# Substitutions in a nanobody against a thioesterase

The target was a thioesterase from Gammaproteobacteria.

Target sequence: MPIQVQSEDVDRLGHANNVVYVRWLEDISWAHIESLGMTWEKHEATGKAMAITRTEIDYLAAANSGEHLLLGTWLVDFDGRFRSGRRFQLVRPDDSKTLVRAHSTHACIDLKTQRPSRVPKEYAELLGGAVHNTPAT

Starting nanobody, numbered sequentially along the chain: QVQLQESGGGLVQAGGSLRLSCAASGNTSSVNDMGWYRQAPGKEREFVAAILGEEDKFYADSVKGRFTISRDNAKNTVYLQMNSLKPEDTAVYYCASFNVAYWGQGTQVTVSS

All structures and effects on binding were computed rather than measured.

## D33I and F98Y

The D33I/F98Y variant was predicted to lose affinity. In the starting binder, D33 of CDR1 lay against target P2, while F98 of CDR3 met target P2 and L70 and formed a backbone hydrogen bond with M1. The variant could not be placed reliably, leaving the cause unknown. The starting design remained the incumbent.

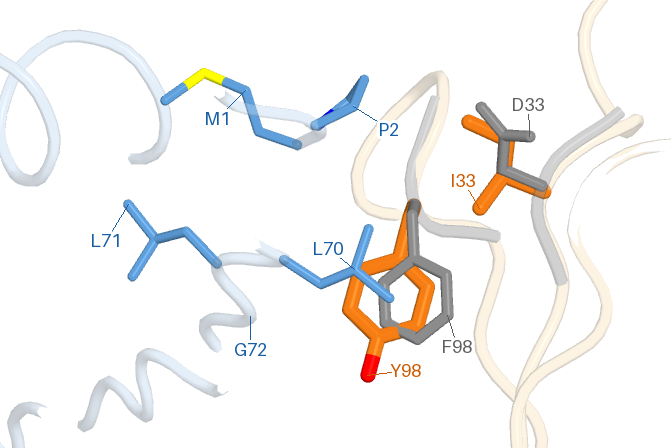
F98Y and D33I near target M1, P2 and L70, with old side chains gray, new ones orange and target residues blue. The close-ups each come from a single predicted structure, whose polar contacts are dashed; only those that persist from model to model count as bonds in the text.

## F58Y and V100T

With F58Y and V100T, computed affinity seemed higher, and both were kept. Either ring at CDR2 position 58 rested on target P93 and D94, while CDR3 position 100 gave up marginal contact with a target helix. Framework contacts appeared at target Q89 and P135, but neither substitution clearly explained the gain.

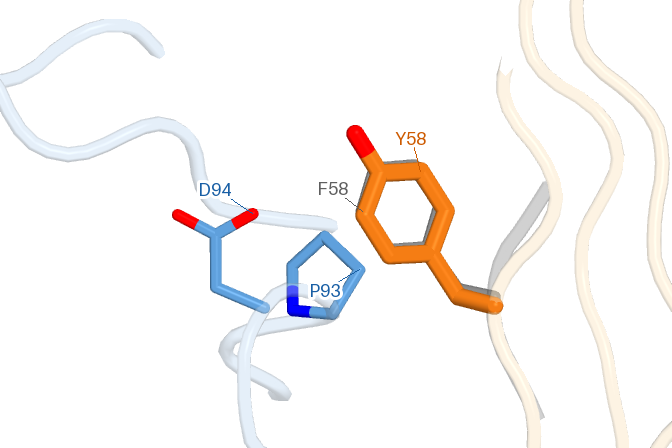
F58Y beside target P93 and D94.

## S30A and A101L

S30A and A101L rendered the binder far more potent in prediction, and both were carried forward. CDR1 position 30 made no lasting contact either way. In CDR3, A101 had touched target I28 and H32; leucine also reached M1 and A31, suggesting that its larger nonpolar side chain filled space left by alanine.

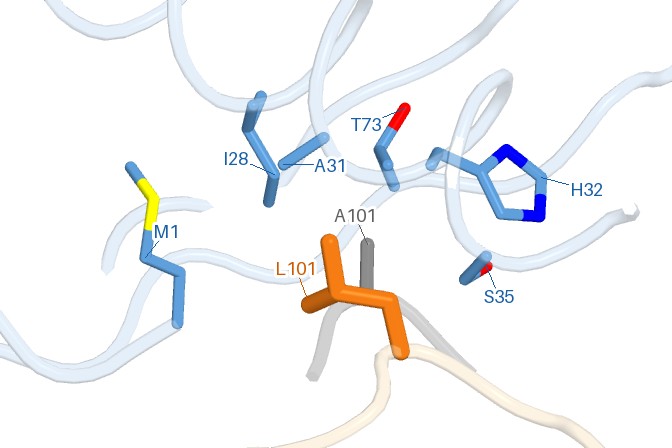
A101L among target M1, I28, A31 and H32.

## V31L, N32K and Y59N

Modelled with the target, the V31L/N32K/Y59N variant was seemingly a stronger binder and became the incumbent. The contacts did not show why. CDR1 positions 31 and 32 still had no stable partner, and CDR2 position 59 kept its backbone hydrogen bond to target S96.

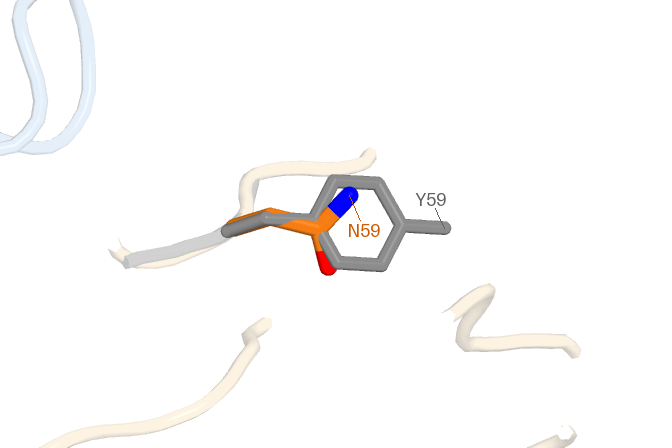
Y59N, with no target residue near enough to draw.

## L52N and F98H

L52N with F98H was expected to impair binding, and the incumbent stood. CDR2 position 52 lost its contact with target L70, while histidine at 98 kept the backbone bond but lost target P2. More polar side chains probably suited this nonpolar patch less well.

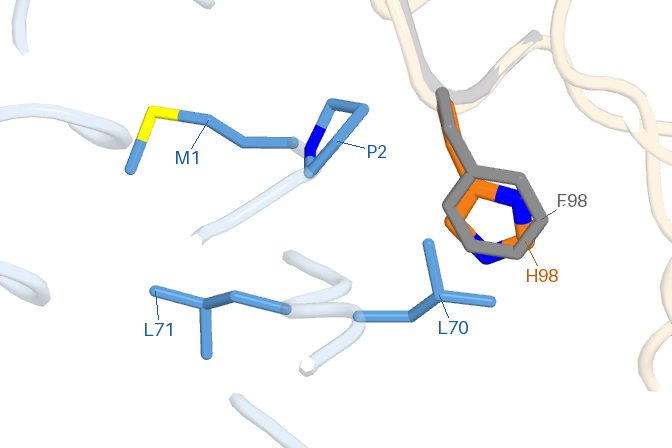
F98H near target M1, P2 and L70.

## Y58I and L101Y

The Y58I/L101Y variant suffered a large predicted loss of affinity and was discarded. Binder I58 reached target P93 but no longer D94. Tyrosine at 101 kept leucine's partners, although its bulk and hydroxyl may have fitted them poorly. Binder F98 also lost target P2.

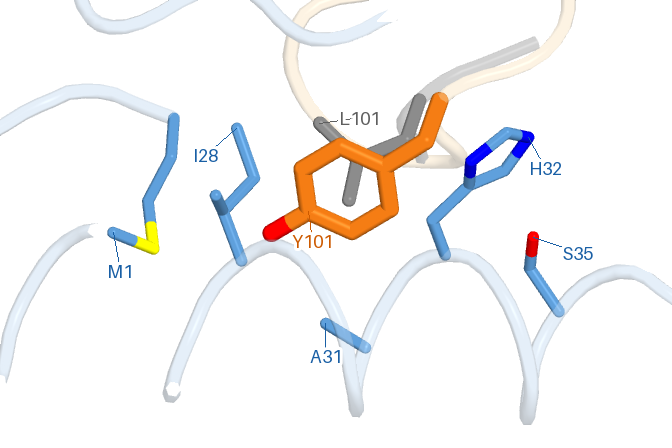
L101Y among target M1, I28, A31 and H32.

## L52D, F98G and N99E

Computed affinity seemed far lower with L52D, F98G and N99E, and none was kept. They removed the side chains covering target L70 and added negative charges, one where binder N99 had grazed target P2. Lost nonpolar packing was a plausible cause, but the modelled complex was too uncertain to confirm it.

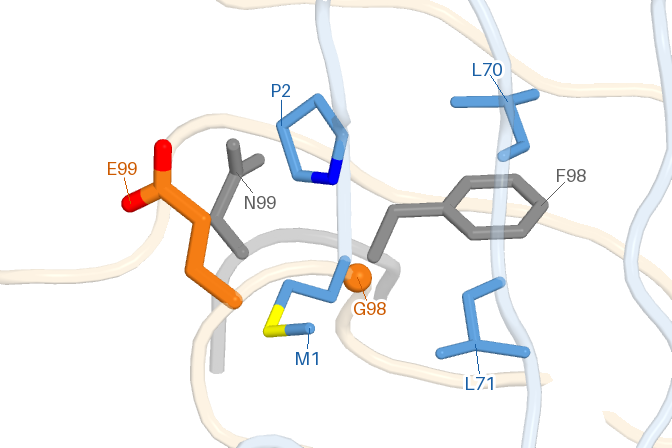
F98G and N99E near target M1, P2 and L70.

## D33W and L52E

D33W and L52E left predicted potency about equal, so the incumbent stayed. Binder D33 had only brushed target P2, whereas tryptophan lay against P2, H68 and L70. Glutamate at 52 gave up leucine's contact with target L70. The new packing may have offset that loss.

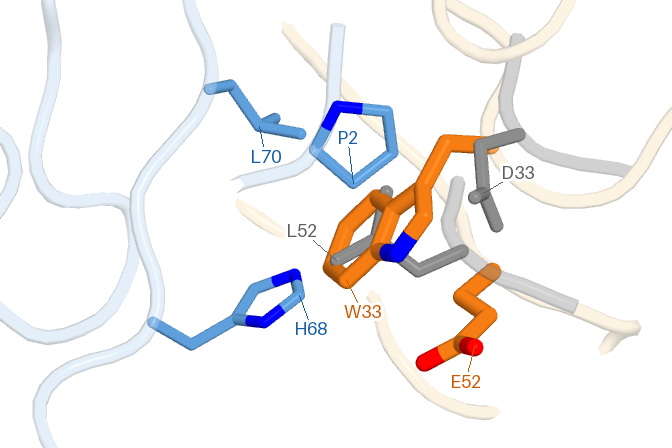
D33W and L52E beside target P2, H68 and L70.

## L52N and Y58L

In the modelled complex, the L52N/Y58L variant appeared weaker and was set aside. Asparagine at 52 again failed to engage target L70. Leucine at 58, like isoleucine, held target P93 but lost D94, suggesting that a ring spanned the pair better.

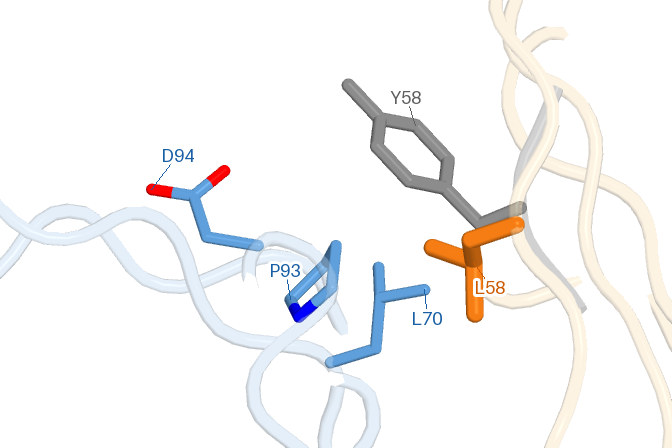
Y58L with target L70, P93 and D94.

## F98L and N99F

F98L with N99F greatly impaired predicted binding and was rejected. Binder L98 retained target L70 and the bond to M1 but lost P2. Phenylalanine at 99 only skimmed target P2, as asparagine had, so the neighbouring ring apparently offered no replacement.

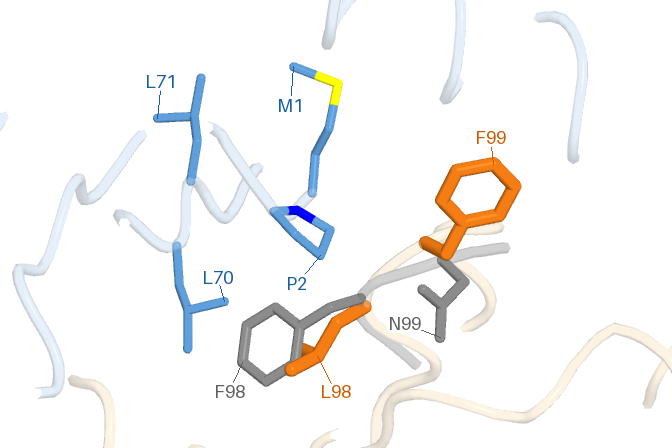
F98L and N99F near target M1, P2 and L70.

## D33F and N59Y

The D33F/N59Y variant was predicted to lose affinity, leaving the incumbent in place. Binder F33 settled against target P2, and position 59 kept its bond to target S96. However, binder F98, V92 and Y102 lost target P2, P135 and S35 respectively, perhaps outweighing the new contact.

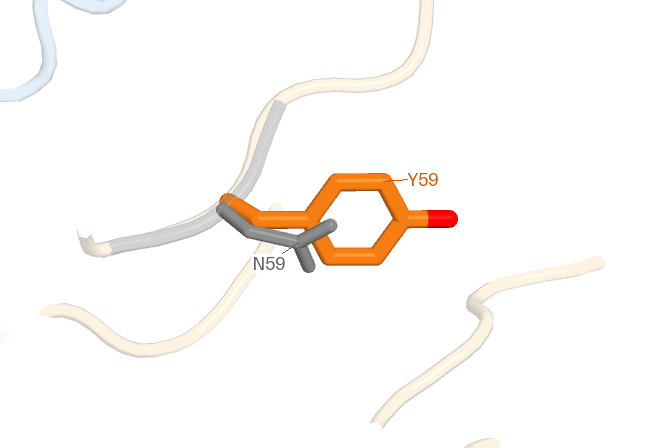
N59Y, with no target residue within drawing range.

## A50F and F98I

With A50F and F98I, computed affinity seemed about the same, and neither was adopted. Isoleucine at 98 lost target P2. In CDR2, A50 had scarcely reached target L70, whereas phenylalanine pressed against both L70 and V91, possibly compensating for the ring removed from CDR3.

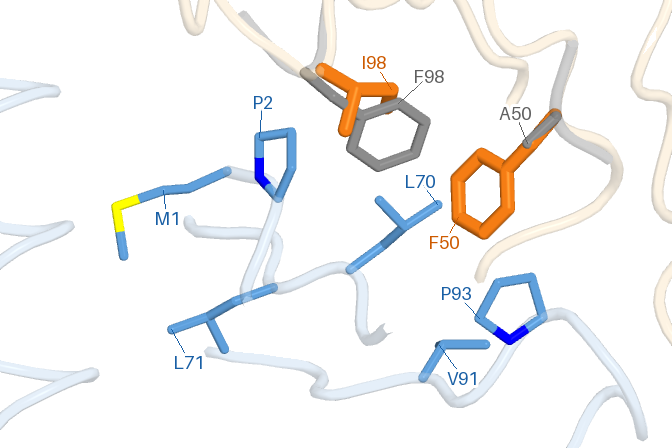
F98I and A50F near target M1, P2, L70 and V91.

## N59Y and L101G

N59Y and L101G made the binder far less potent in prediction and were dropped. Position 59 kept its backbone bond. Binder L101 had nestled among target M1, I28, A31 and H32, but glycine merely grazed H32, probably leaving that space unfilled.

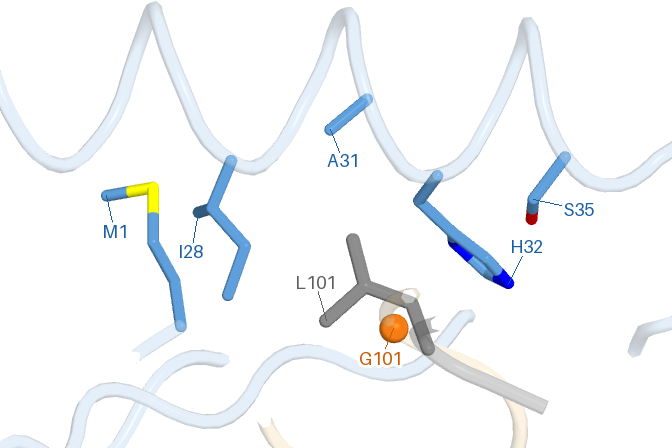
L101G among target M1, I28, A31 and H32.

## L52I, F98L and L101F

The modelled L52I/F98L/L101F variant appeared much weaker and was not retained. Binder I52 and F101 kept their predecessors' partners, but L98 lost target P2 and L70, preserving only the backbone bond. That loss, an awkward ring at 101, or both could have contributed.

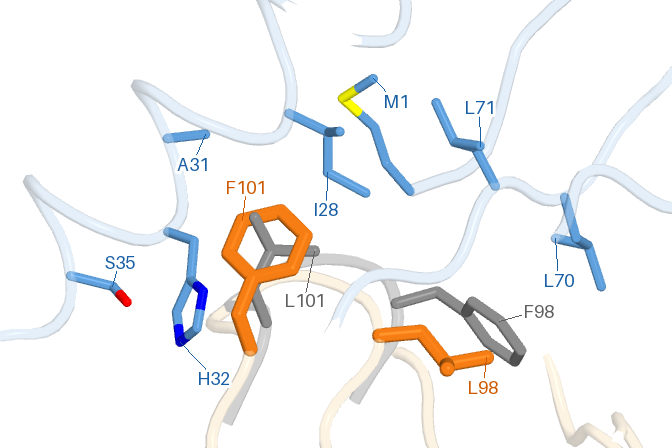
L101F and F98L near target M1, I28, H32 and L70.

## L52G and F98A

L52G with F98A was expected to impair binding severely, so the incumbent remained. Both positions lost target L70, and position 98 also lost target P2. The backbone bond to target M1 survived, but apparently could not make up for the missing side-chain packing.

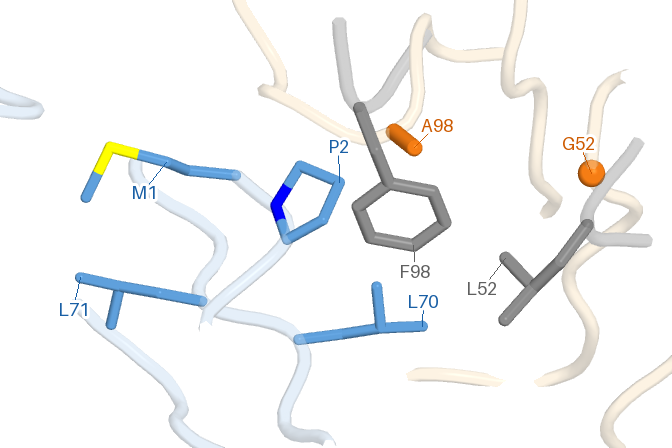
F98A and L52G near target M1, P2 and L70.

## F98Y and T100Q

The F98Y/T100Q variant lost predicted affinity and was not kept. Tyrosine at 98 preserved phenylalanine's contacts, and glutamine at 100, like threonine, only brushed target S35. The contacts therefore gave no explanation, although a hydroxyl beside a nonpolar patch may have been costly.

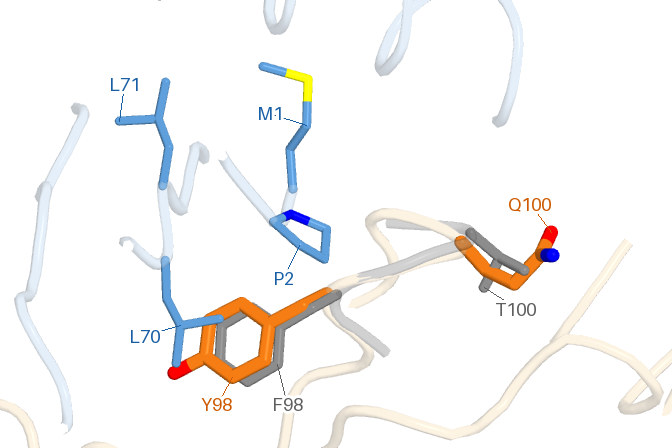
F98Y and T100Q near target M1, P2 and L70.

## The resulting design

The best design carried S30A, V31L, N32K, F58Y, Y59N, V100T and A101L. It had a confidently modelled interface and was predicted to bind far better than the starting nanobody.

Final sequence: QVQLQESGGGLVQAGGSLRLSCAASGNTSALKDMGWYRQAPGKEREFVAAILGEEDKYNADSVKGRFTISRDNAKNTVYLQMNSLKPEDTAVYYCASFNTLYWGQGTQVTVSS

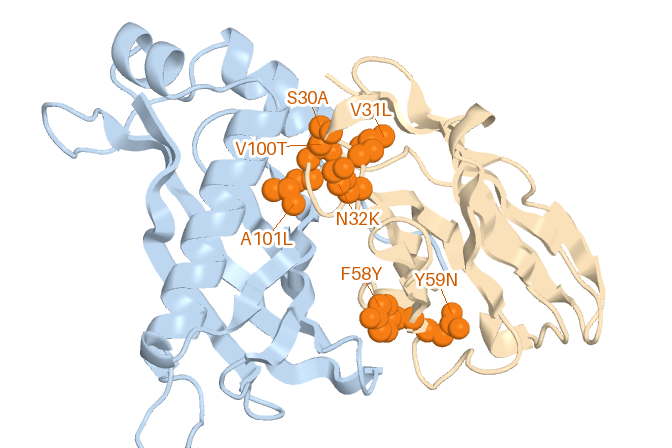
The whole final complex, with the target pale blue, the binder pale orange and substituted side chains as orange spheres.

## What the predictions favored

The predictions favored leucine at binder position 101, against target M1, I28, A31 and H32. They also favored nonpolar cover for target P2 and L70, supplied by binder F98 and L52, and an aromatic ring at binder position 58 across target P93 and D94. Because substitutions always came in groups, these preferences were inferences.

Unvaried framework residues carried much of the remaining interface. Binder E44 formed salt bridges with target R87 and R101, binder R45 and W103 lay against target W74 and H132, and binder F47 met target Q89 and V91. Backbone hydrogen bonds from binder positions 59 and 98 to target S96 and M1 tolerated different side chains.

The predictions argued against very small or aromatic residues at 101, aliphatic ones at 58, and smaller or more polar ones at 52 and 98. Variants that gave up packing at 52 or 98 broke even only when a new aromatic residue, at binder position 33 or 50, also covered target L70.